Designing a minibinder against ribosomal RNA large subunit methyltransferase H

How can a small protein cover a surface where oily side chains lie among charged ones? Burying the first kind is favorable, while burying the second costs energy unless a polar partner replaces the lost water. A two-helix binder of 65 residues faces this problem on ribosomal RNA large subunit methyltransferase H from Bacillota.

Target: MKITIVCAGKIKEKYLRDGIAEYEKRLRPYADLRTIEITEERMKDKPSAAEKTETIRREGERLAAQVPQGAYIIVLDVGGAALSSEELSAKIDHLAVTGESHIVFLIGGPFGLADELRYRADLRLSFSHFTFPHQLIRLFLLEQIYRSFKISRGEPYHL

Starting binder: RRSRKEEIYEELIEEFLEMFEENKKDYDEVEEDGENGEKKEKLIEALLELVSEFRDFLQEMAKSR

Here is the predicted structure of the unmutated complex.
């Protein structure tokens, strides 16, 4: 199973980068995991509605450019489905059995994800209807993926 | 006006974020010289534990909606 996470922006804090690296290390036996960080647009302190819309559009083009043909596309969206760890594990297992070889997770920037990417998605996934700091969403996604493989293989889940 | 339940959830989310920041401060203060590799490793394990606990909390929140 190949998994690609495509996200807007870089994690700059060493604490968070080291946390992500630990998840990637733990995931190595389970999946071919890649992360692609696209360049985020510069933000003004008080951007206009038009500036926000243009930022979303440009980030969306960069994200879309990283999505391979034929991948199963999951977008992280506050309005998406709230799946339990067991439900997501079952989804990943089902995709593998039906011949899907590549899952792509999309994480938009702070202003949101372009609508065209939402429409292209095969699944819209939500962790909560509450918003969180953008950088923590990557950690939550990695935890969810890790947990899904532990469940799928019936292995002891411990952190 | 938000429900009492939503107010409690928002308070718990804020407490969680504070725990992240406290653990991050501890991590950033670990000096590189000496025998500090083990301390950093334990702080990263604590970070992953916090993420795991919060994922459990988010799942419980979704069930109670």

All structures and effects here come from computation, not from experiment. Each candidate is built on the reference, the best design so far, and compared with it. Mutated residues belong to the binder, and the partners they touch belong to the target.

1. What does Y9->L/I13->V/L48->E/S52->A do? Y9 and I13 rest on target F130, L48 lies against G19, E22, Y23 and R26, and S52 hydrogen-bonds to E143, R147 and Y157. Prediction: It ranks far worse, with no reliable placement on the target. Putting an acid beside E22 and removing the serine hydroxyl are plausible causes.

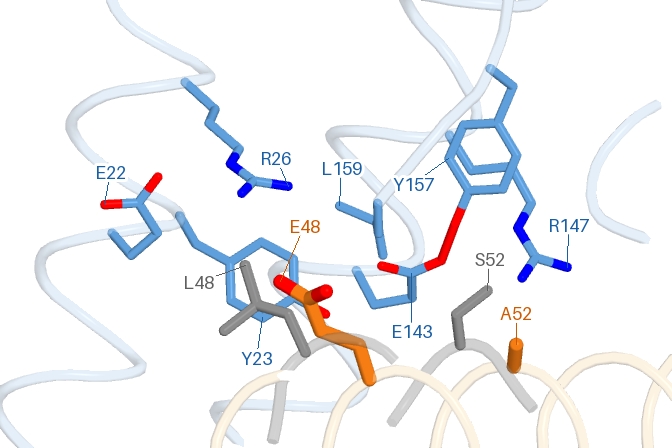
L48->E and S52->A overlaid on the reference pose near target E22, R26 and E143, with old side chains gray, new ones orange and target residues blue. Only one of the repeated predictions is pictured each time, with dashes for its possible hydrogen bonds; the text goes by what most predictions agree on, which may be fewer bonds.

2. How does E10->R/F16->Q/K24->F/F54->Y fare? E10 touches target F130, K24 meets E13 and Y15, and both phenylalanines contact F140, with F54 also reaching F132. Prediction: A large predicted loss. Q16 makes no lasting contact, F24 keeps only Y15, and Y54 only F140. Thinner cover of the target's aromatic patch probably contributes.

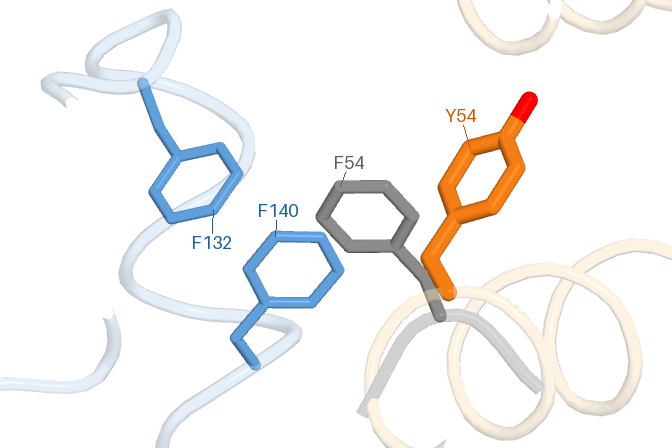
F54->Y beside target F132 and F140.

3. What about Y9->H/K24->R/Y27->F/L47->A? Y9 touches target F130, the other three surround Y15, and Y27 hydrogen-bonds to D18. Prediction: This is expected to hurt badly. No dependable complex emerges, so weakened packing around Y15 is only a possible explanation.

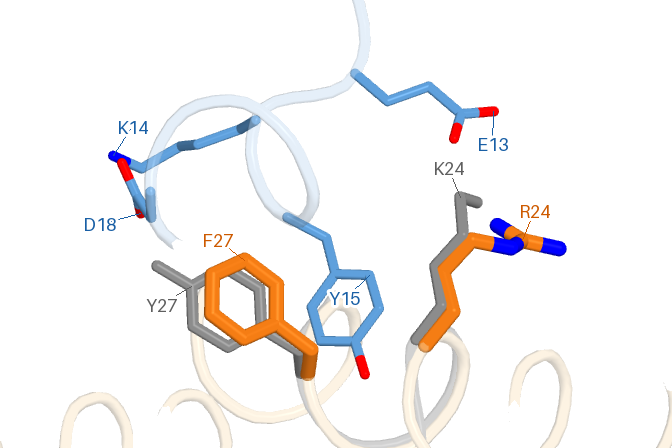
Y27->F and K24->R overlaid on the reference pose near target E13, Y15 and D18.

4. What follows from K24->E/Y27->F/L58->E? K24 lies against target E13, Y27 bonds to D18, and L58 covers F132. Prediction: Predicted binding is greatly reduced, and the binder's position is uncertain. New acids may be poor neighbors for acidic E13 and nonpolar F132.

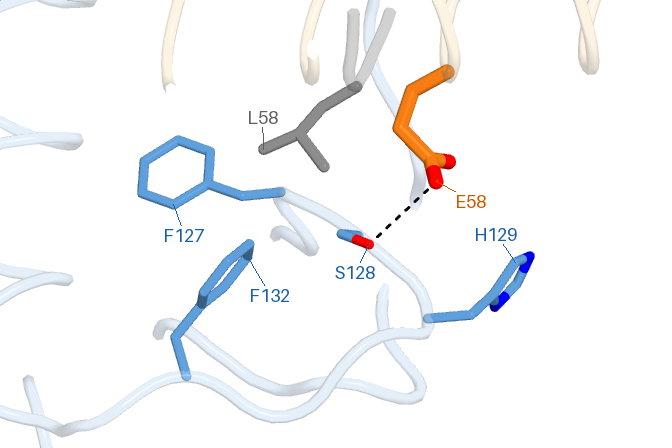
L58->E near target F127, H129 and F132.

5. Where does L17->M/L47->Y/E49->D rank? L17 contacts target P133, L47 contacts Y15, and E49 grazes L159. Prediction: It ranks far worse. Yet M17 adds L136, and Y47 adds G19, L139 and a hydrogen bond to the Y15 backbone. Binder I44 loses Y15, but the contacts do not readily explain so large a drop.

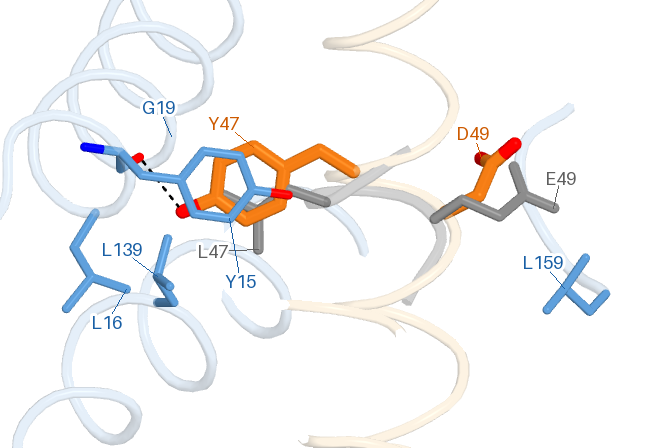
L47->Y and E49->D with target Y15, G19, L139 and L159.

6. What happens with L47->N/L48->S/R55->P, all in the second helix? L47 touches target Y15, L48 spans G19, E22, Y23 and R26, and R55 hydrogen-bonds to Q144 and the L83 backbone. Prediction: A much weaker binder is expected. N47 still meets Y15, but S48 makes only a backbone hydrogen bond to Y23, and P55 touches only Q144. Lost packing and proline's strain on a helix are likely reasons.

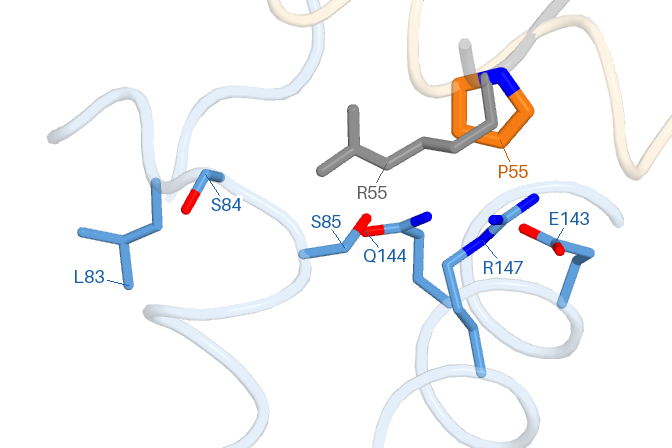
R55->P near target L83, Q144 and R147.

7. How does Y9->L/L47->F/D56->L compare? Y9 sits on target F130, L47 sits on Y15, and D56 forms a salt bridge with R147. Prediction: It ranks worse. L9 keeps F130 and F47 extends to L16, G19 and L139, while L56 merely leans on R147. The missing charge pair may outweigh the added packing.

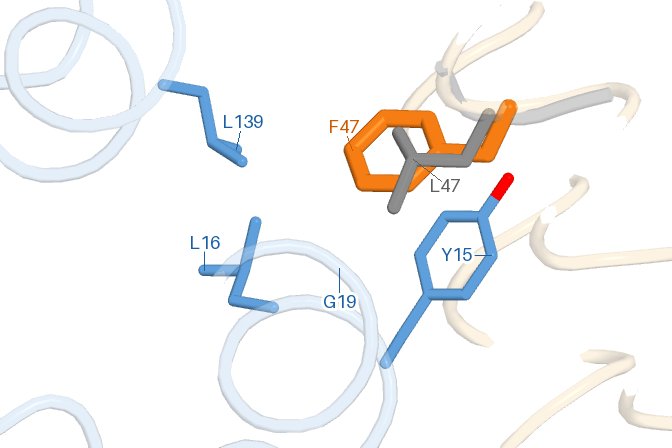
L47->F among target Y15, L16, G19 and L139.

8. What is the effect of I13->Y/L47->I/Q59->T? I13 contacts target F130 and F132, L47 contacts Y15, and Q59 hydrogen-bonds to both backbone and side chain of S85. Prediction: Predicted binding is reduced. Y13 trades F130 for a bond to the T131 backbone, and I47 adds L139. T59 keeps only S84, probably being too short to reach S85.

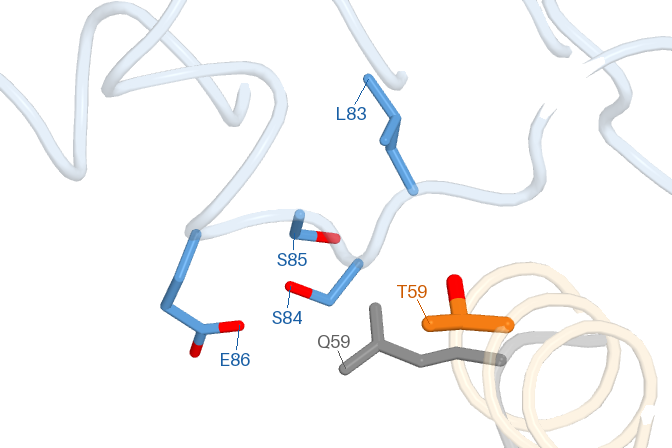
Q59->T beside target S84 and S85.

9. What comes of D28->E/R55->M/R65->Q? D28 brushes target Y15, R65 rests on H129, and R55 bonds to L83 and Q144 close to positively charged R147. Prediction: It ranks better and becomes the reference. M55 nestles against F127, F140, E143 and Q144, while E28 and Q65 make little or no contact. Relieving repulsion while filling nonpolar space is a likely reason, though no mutation is tested alone.

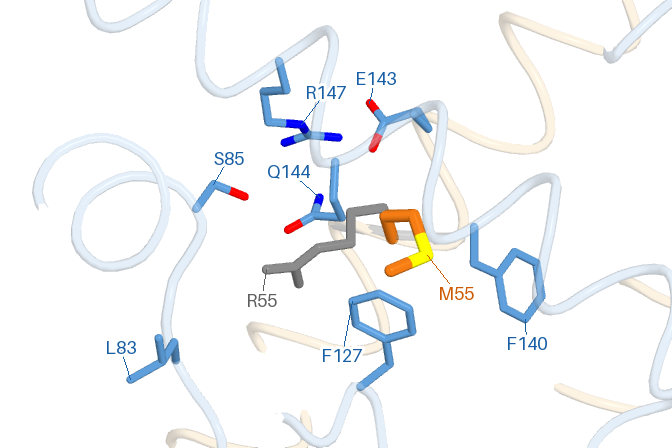
R55->M among target F127, F140, Q144 and R147.

10. What does F16->T/N23->D/L43->D/Q59->Y do? F16 touches target F140, N23 and the L43 backbone meet Y15, and Q59 bonds to S85. Prediction: The predicted loss is large. T16 lets go of F140, and Y59 lies on L83 and S84 without the S85 bonds. D23 stays on Y15, but D43 hardly reaches it. These losses probably add up.

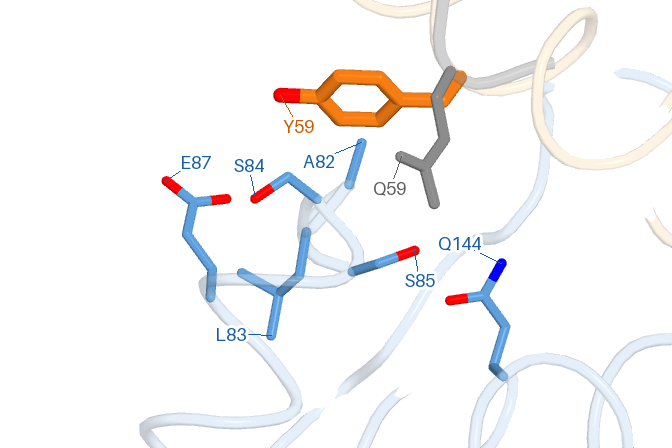
Q59->Y near target L83, S84 and S85.

11. How does Y27->Q/L43->Y/I44->T/L58->T fare? Y27 and I44 both contact target Y15 and D18, the L43 backbone bonds to Y15, and L58 meets S128 and F132. Prediction: It is expected to bind much more weakly. Q27 retains only Y15, T44 only E22, and Y43 and T58 just skim the target. Packing seems to erode at both ends of the interface.

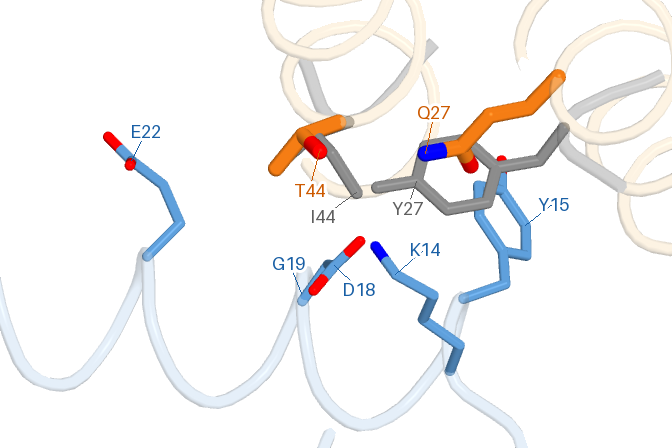
I44->T and Y27->Q with target Y15, D18 and E22.

12. And L43->M/L48->K/S52->V/L58->W? The L43 backbone bonds to target Y15, L48 adjoins R26, S52 bonds to E143 and R147, and L58 covers F132. Prediction: It ranks far worse. K48 brings positive charge next to R26, V52 lacks the serine's hydrogen bonds, and W58 gains A82, F127 and H129 but leaves F132. The added contacts apparently cannot offset the mismatched chemistry.

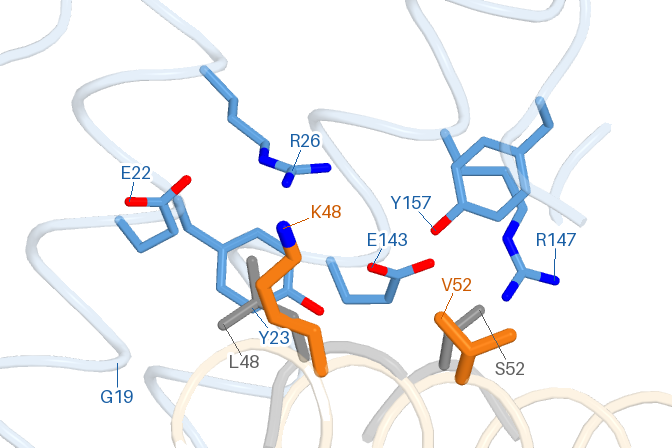
L48->K and S52->V near target R26, E143, R147 and Y157.

13. What results from E10->L/K24->G/Q59->E/S64->N? E10 touches target F130, K24 pairs with E13, Q59 bonds to S85, and S64 has no regular partner. Prediction: Predicted binding is essentially unchanged, so the reference stays. L10 keeps F130, and G24 loses the salt bridge. E59 retains the S85 bonds and pairs with R147, though near acidic E86. Gains and losses may cancel.

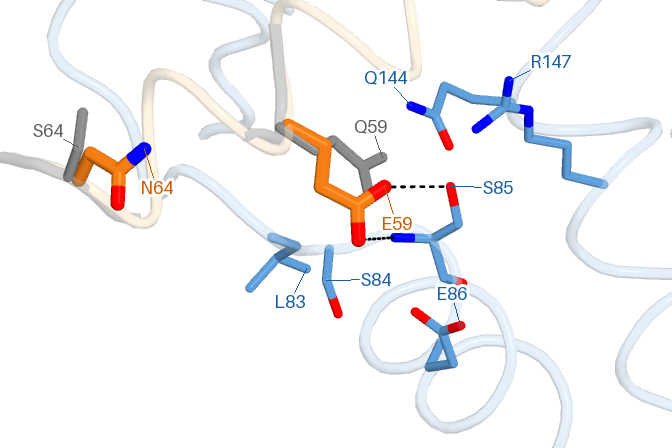
Q59->E and S64->N with target S85, E86 and R147.

14. Where does E7->K/E35->G/E53->P/Q59->E land? The three glutamates, E35 in the connecting loop, have no stable target partners, while Q59 contacts S84 and S85. Prediction: Predicted binding is improved, and this becomes the reference. E59 preserves the S85 bonds, P53 grazes R147, and binder L58 gains target F140 as binder V51 loses it. The contacts do not clearly explain the gain, and Q59->E also appears in candidate 13, which brings none.

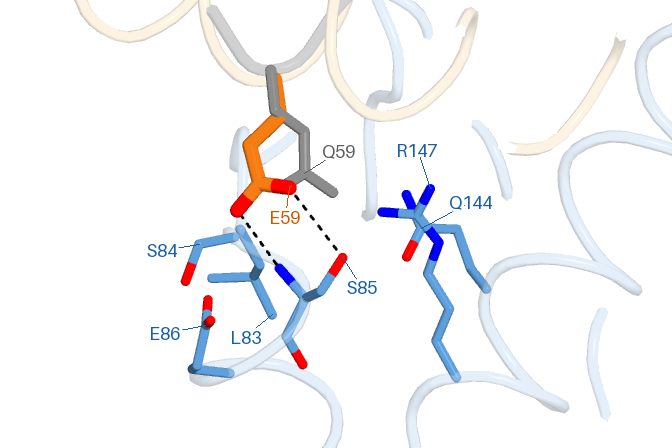
Q59->E beside target S84, S85 and E86.

15. What about R2->M/F20->I/K24->G? R2 has no settled contact, F20 lies against target Y15, L16 and L136, and K24 pairs with E13. Prediction: A large predicted loss, with no trustworthy bound structure. Since candidate 13 tolerates K24->G, removal of the F20 ring is the leading suspect.

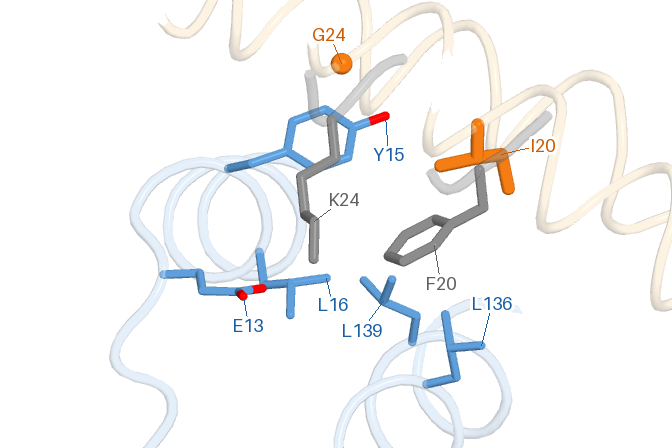
F20->I and K24->G overlaid on the reference pose near target E13, Y15, L16 and L136.

16. How does E10->N/Y27->T/K40->Q compare? E10 now lacks a steady partner, K40 sits near the like charge of target K14, and Y27 contacts K14, Y15 and D18. Prediction: It ranks far worse and cannot be placed reliably. Threonine probably cannot replace the tyrosine's ring or its hydrogen bond to D18.

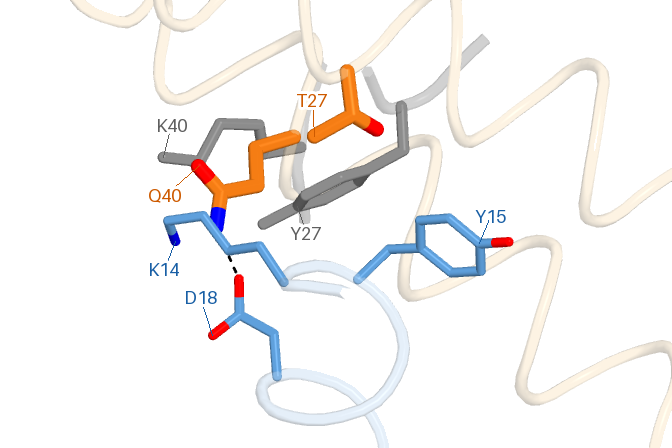
Y27->T and K40->Q near target K14, Y15 and D18.

The best design overall is candidate 14, which carries D28->E/R55->M/R65->Q from candidate 9 plus E7->K/E35->G/E53->P/Q59->E. It ranks better than the start, and its interface is predicted with confidence.

Final binder: RRSRKEKIYEELIEEFLEMFEENKKDYEEVEEDGGNGEKKEKLIEALLELVSPFMDFLEEMAKSQ

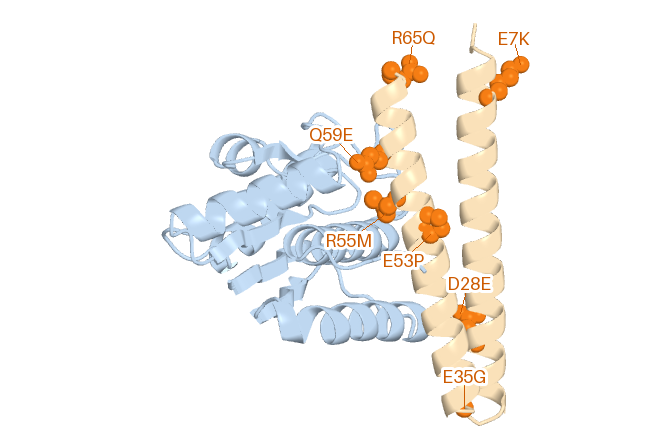
The final complex, with the target pale blue, the binder pale orange and side chains that differ from the start as orange spheres.

What does this target want from a binder? Mutations always come in groups here, so lessons about single positions are inferences. The predictions favor a nonpolar core: binder I13, F16, F54 and L58 over the patch formed by target F130, F132 and F140, and binder F20, I44, L47 and L48 along the helix bearing target Y15 and Y23. At binder position 55, they favor long, uncharged methionine over arginine or proline.

Around that core, they favor matched polar groups: binder Y27 with target D18, S52 with target E143 and R147, D56 with target R147, and glutamine or glutamate at 59 with target S85. They disfavor shrinking core side chains or making them polar, placing either charge at 48, and replacing Y27. Extra contacts alone are a poor guide, since candidates with aromatic rings at 47 or 58 touch more target residues there and still rank worse.